A minibinder against a metal-dependent hydrolase

The starting design was a helical minibinder of 88 residues, which set its first and third helices against the surface loops of its target, a metal-dependent hydrolase. All structures here were predicted, and every verdict on binding was computed from them rather than measured.

Target sequence: MTKLLYQGHGSYRLTANDGRVVYFDPYAGEGYDAPADLILVTHDHPDHNQIQLCAKKSSCRIITNVEALEGKKHNSFDLGGITIASVEAKNLLHSPKKCVGYIVGIDGIKIYGSGDTSKTKQMGTFAALKLDYAILCGDGKFNMGLKEAAECAELIGAKHNIIVHVKPGELFDHEKAERWEAPNKLIVEPGQEIVL

Starting binder sequence: SKNMSPEERQERRIEMVDELLEKILKQLERQADDDPDFSPENMAKIKELFKEIRPKLIRLADADEDDLPEEAVSYFMASFRQFLKENQ

This is the structural model for those sequences.
Amino acid sequence: MTKLLYQGHGSYRLTANDGRVVYFDPYAGEGYDAPADLILVTHDHPDHNQIQLCAKKSSCRIITNVEALEGKKHNSFDLGGITIASVEAKNLLHSPKKCVGYIVGIDGIKIYGSGDTSKTKQMGTFAALKLDYAILCGDGKFNMGLKEAAECAELIGAKHNIIVHVKPGELFDHEKAERWEAPNKLIVEPGQEIVL
Amino acid sequence: SKNMSPEERQERRIEMVDELLEKILKQLERQADDDPDFSPENMAKIKELFKEIRPKLIRLADADEDDLPEEAVSYFMASFRQFLKENQ
């Protein structure tokens, strides 16, 4: 079964049906002892780029904003059937030249991880992708706040919506996540693993 | 280019920083109804912080670019994170 472990802040781990492990923006929480096949980093900030926390297989692939944006375009990757499409991410402090979000295809499941962002024009194209999950930031400091993230969830049209990166300096804020009004909202607590 | 004098370059750096700080203030104010961190009292303190960090942001800005350089962004982020920590 395909699983998601929410580690806290903007950090989570995916486990494929075949046992392959993917880390997204490693920084927060626990669960880094499973050897990684793939590590995704949306941008080079200390709260998203703690790659050294992850146990790694010798074959581990690391994809950061550098590779994702190489050649001044949003690159895509296929790692033994796990697909990664880089997409636009930006806010007033996060240049689109230095930041990405990712759409991950894993076990037939399509998962958008926004990284740190405000609403992007490209989000208007995501409904056609029939995404299974959108994992959206919602802190409201320099990224989407709760209202904007709910608008983006509607626009993106994923089957399920998860909010992360809710309160700077904290793993999570359950009360704030409860106030989020996205369709088909899933609240995942730090340390919780769910079946996708 | 050498199309801008030193004075014109400085004016552009000031405009870049002031426009960015104004956009950030507007964004934070829009969150005030949903986030107590952006109460009117805290917004006043944030405006004071922006006055304090503004000179260095201007020095780090590059008049030939559309965005602030990474060093300026890092300085802003570090300052803002420290501010939030002190005003919990």

The binder's first helix ran from target L92 and L93 toward target G140, K141 and F142. In the following binder loop, D35 and D37 formed salt bridges with target K141, while the third helix laid F76, M77 and F80 against target F142. Each mutant was made from the best design so far, the reference, and compared with it.

The first mutant was Q31N, in the first helix, where the glutamine had rested against target G140. It scored above the starting design and became the reference. The asparagine kept that contact and added a hydrogen bond to the G140 backbone. Contacts shifted elsewhere too, but the shorter amide probably suited the distance to this loop.

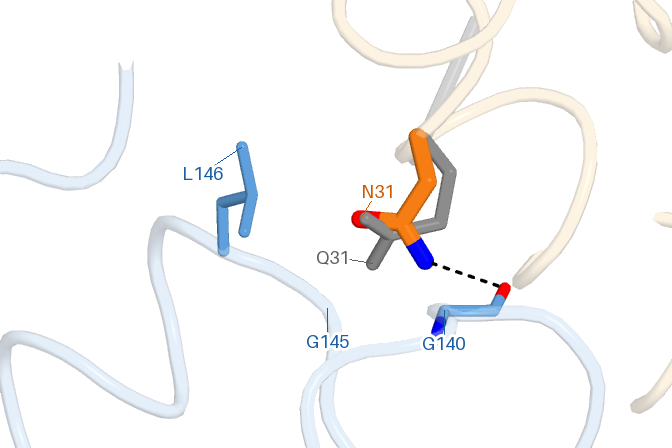
Q31N beside target G140, G145 and L146, with the old side chain in gray, the new one in orange and target residues in blue. Each close-up shows one of several predicted models, with close polar atoms joined by dashes; the text goes by what most predictions agree on, which may be fewer bonds.

Next came I24K, replacing an isoleucine that had packed against target L92 and F142. Computed binding went up, and the lysine was kept. It still touched L92 and now donated a hydrogen bond to the backbone of target K141. Lysine likely served both purposes, packing with its carbon chain while its amine reached a carbonyl.

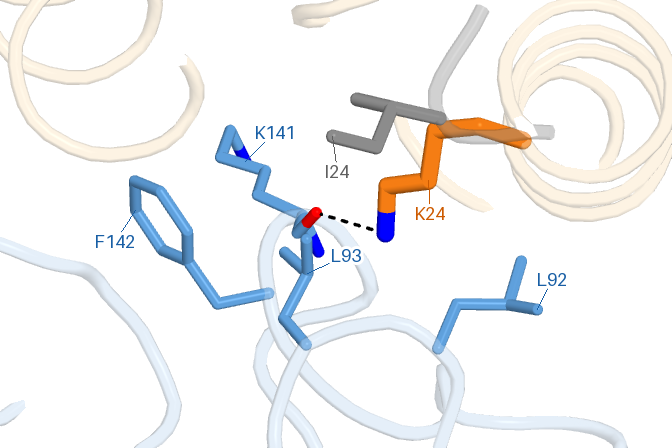
I24K with target L92, L93, K141 and F142.

In the third helix, F76S exchanged a ring lying on target L93 for a small hydroxyl side chain. This mutant scored far below the reference. It could not be placed reliably on the target, so its contacts were unknown. The ring may have supported both the hydrophobic interface and the binder's own fold.

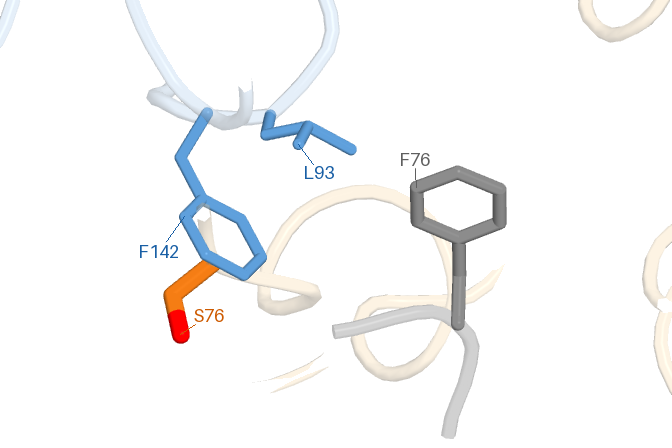
F76S laid onto the earlier design's pose, with target L93 and F142.

R30D/D35Q changed an arginine paired with target E148 and an aspartate paired with target K141 and K176. The combination was computed to be unfavorable. Binder D30 found no lasting partner, and Q35 hydrogen-bonded to target K176 and the D139 backbone. Lost charge pairing was a plausible cause, though neither substitution was tested alone.

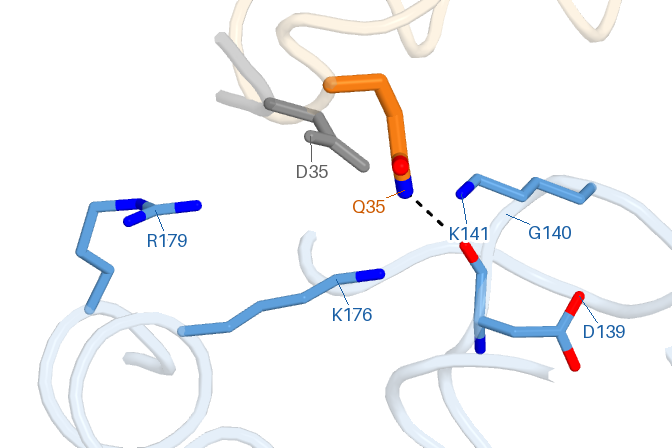
D35Q with target D139, G140, K141, K176 and R179.

N31S shortened the side chain that had hydrogen-bonded to the backbone of target G140. Computed binding went down. The serine only grazed target G140 and G145, and was probably too short to make the same bond.

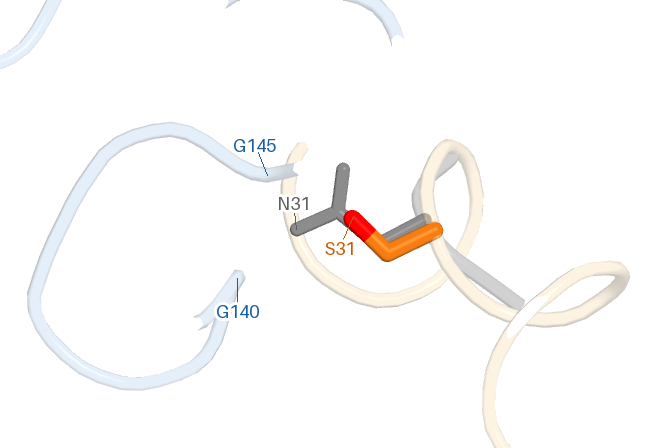
N31S with target G140 and G145.

R30Y put a tyrosine in place of the arginine that had formed a salt bridge with target E148. The mutant scored about level with the reference, and arginine stayed. The tyrosine leaned on target K147, bonded to it through its own backbone and hydrogen-bonded to target E151. Either these contacts compensated, or the salt bridge had contributed little.

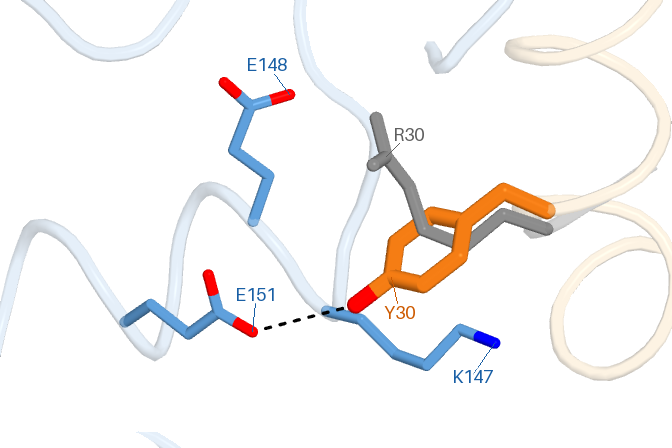
R30Y with target K147, E148 and E151.

N31L swapped the amide bonded to target G140 for a hydrocarbon of similar size. Computed binding went down sharply, and no dependable model of the complex emerged. Leucine's side chain cannot hydrogen-bond, so together with glutamine and serine it suggested that this position needed both polarity and a particular reach.

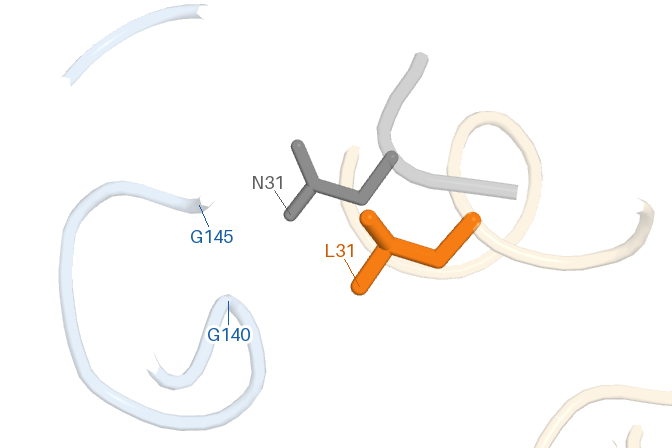
N31L with target G140 and G145.

R81M replaced a third-helix arginine that had lain against target F142. The substitution was computed to be favorable and was carried forward. Methionine held on to F142 and also reached target P168. A flexible, uncharged chain presumably matched those nonpolar rings better.

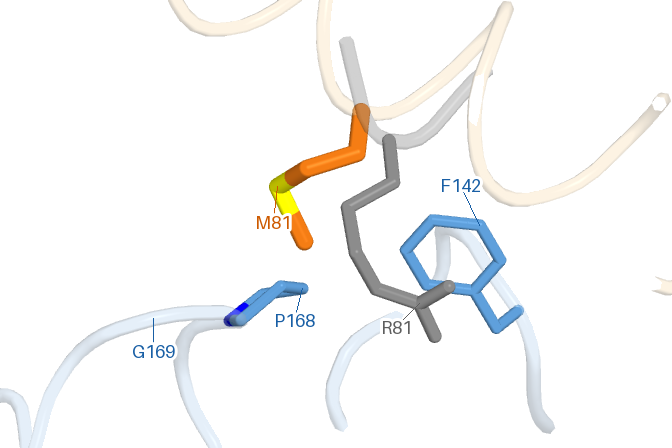
R81M with target F142, P168 and G169.

K24A trimmed the lysine that had touched target L92 and bonded to the K141 backbone. It scored below the reference. Alanine met target F142 but made neither of the lysine's contacts. With isoleucine also behind lysine, the backbone hydrogen bond looked like the useful feature.

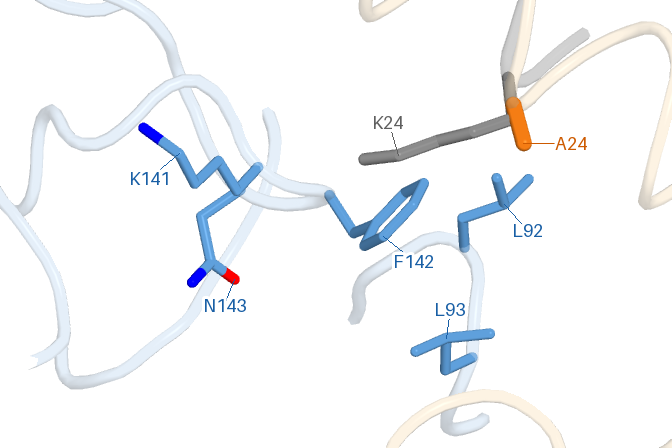
K24A with target L92, L93, K141, F142 and N143.

V73M lengthened a side chain that had sat on target L93. Computed binding was essentially unchanged, so valine remained. Methionine touched the same leucine, and its extra length apparently found nothing more to use.

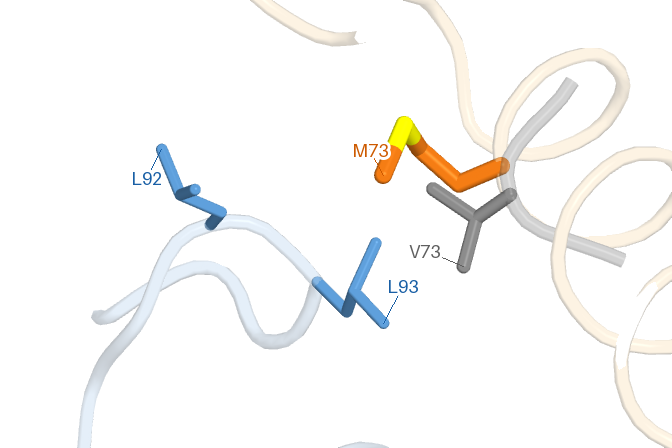
V73M with target L92 and L93.

F80W enlarged a ring that had packed against target K141 and F142. It was computed to be unfavorable. Tryptophan stayed on F142 and hydrogen-bonded to the K141 backbone, but binder K23, D67 and M81 lost contact with target L92, S95 and P168, respectively. The added bulk may have shifted the binder enough to outweigh the new bond.

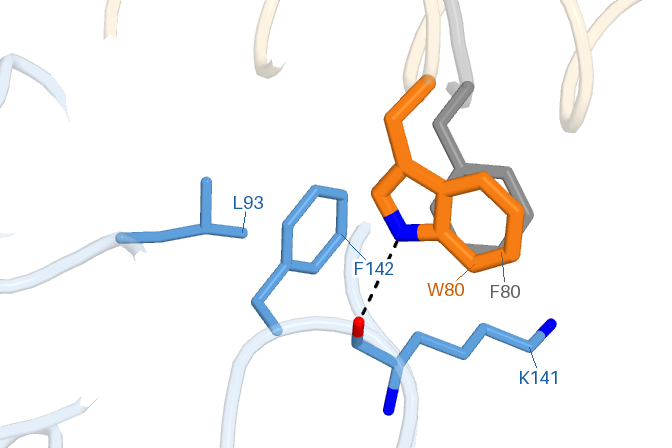
F80W with target L93, K141 and F142.

D33Q/D67Y changed two aspartates, the first brushing target K147 and the second hydrogen-bonded to target S95. Computed binding went up, and both substitutions entered the reference. Binder Q33 had no consistent target contact, whereas Y67 spread over target H94, S95 and P96, and nearby binder E65 gained a salt bridge with target K97. The ring's broader packing offered a possible explanation, but the gain belonged to the pair.

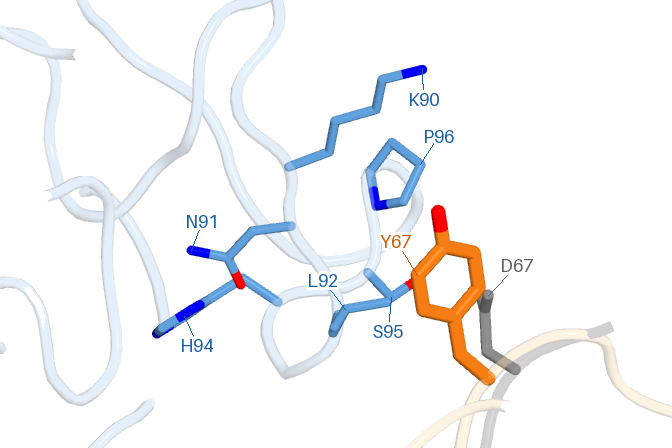
D67Y with target K90, N91, L92, H94, S95 and P96.

M81I/L84E altered the methionine on target F142 and P168 and a leucine on target K141 and F142. This mutant scored below the reference. The isoleucine scarcely reached F142. The glutamate formed a salt bridge with K141, while binder D35 and D37 lost theirs. It seemed that the new acid competed for an occupied lysine as hydrophobic packing thinned, although the two effects could not be separated.

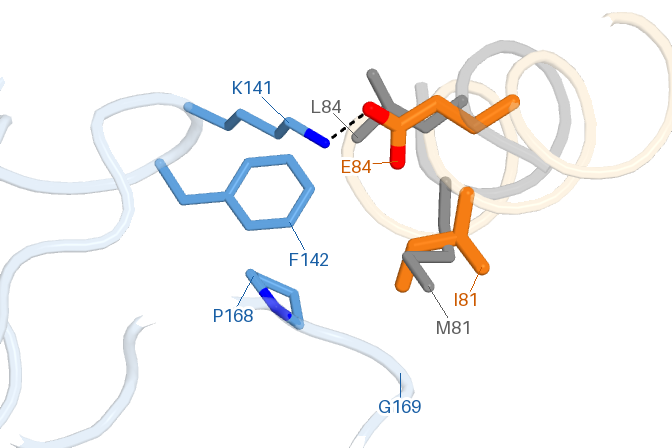
M81I/L84E with target K141, F142, P168 and G169.

Q27R/Y67D replaced a glutamine that had skimmed target L92 and the tyrosine covering target H94, S95 and P96. Computed binding went down. The arginine hydrogen-bonded to target S118 and paired with E148, but the restored aspartate had no stable partner, and binder E65 parted from target K97. That fitted a useful role for the tyrosine without excluding a cost from the arginine.

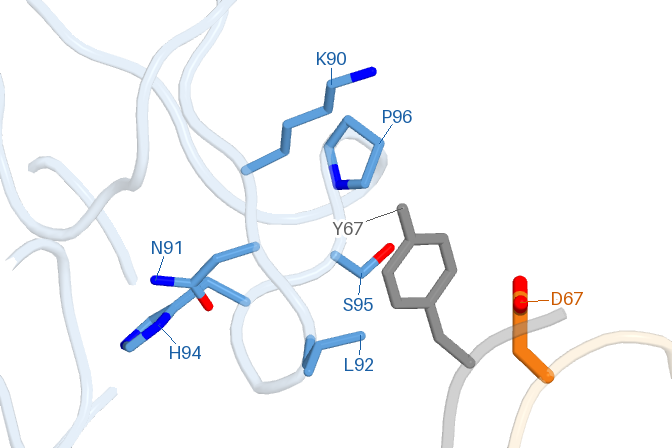
Y67D with target K90, N91, L92, H94, S95 and P96.

L84M exchanged the leucine on target K141 and F142 for another nonpolar residue. It scored about the same as the reference, which was retained. Methionine touched only K141, while binder F76 picked up contact with F142, perhaps evening out the trade.

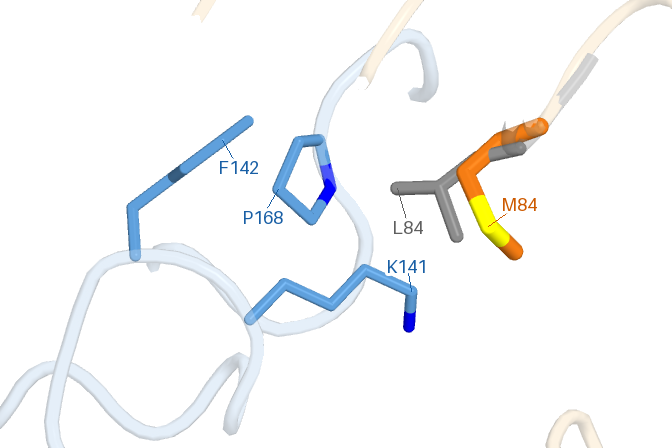
L84M with target K141, F142 and P168.

L28Y placed a ring where a first-helix leucine had made only glancing contact with target G140 and K141. The mutant scored above the reference and replaced it. Tyrosine packed along K141 and hydrogen-bonded to its backbone, and binder Q27 regained a bond to the backbone of target N143. The longer side chain likely closed a gap that leucine had left.

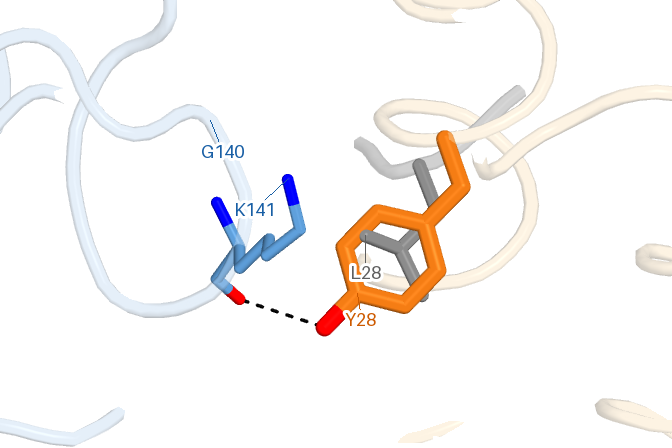
L28Y with target G140 and K141.

That mutant was the best design overall. It carried I24K/L28Y/Q31N/D33Q/D67Y/R81M and scored far above the start, with a confidently predicted interface.

Final binder sequence: SKNMSPEERQERRIEMVDELLEKKLKQYERNAQDDPDFSPENMAKIKELFKEIRPKLIRLADADEDYLPEEAVSYFMASFMQFLKENQ

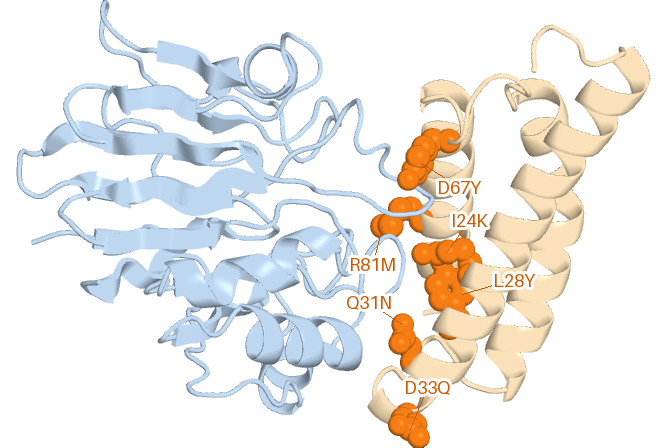
The whole final complex, with the target in pale blue, the binder in pale orange and side chains that differ from the start as orange spheres.

Against this target, the predictions favored a binder that hydrogen-bonded to the backbone of G140 and K141. That called for a long donor such as lysine at binder position 24, tyrosine at 28 and the short amide of asparagine at 31. They also favored nonpolar cover for target L93, F142 and P168, supplied by binder F76, M77, F80 and M81. Around this center, the best models kept binder D35 and D37 paired with target K141, and binder Y67 on target S95 and P96, though positions 35 and 67 were changed only in double mutants, and 37 and 77 never.

Binder positions 30, 73 and 84 each tolerated a replacement without predicted benefit. The predictions argued against small side chains at 24 and 76, serine or leucine at 31 and a larger ring at 80. Less directly, they also argued against removing the acid at 35 or adding one at 84, where target K141 already had partners.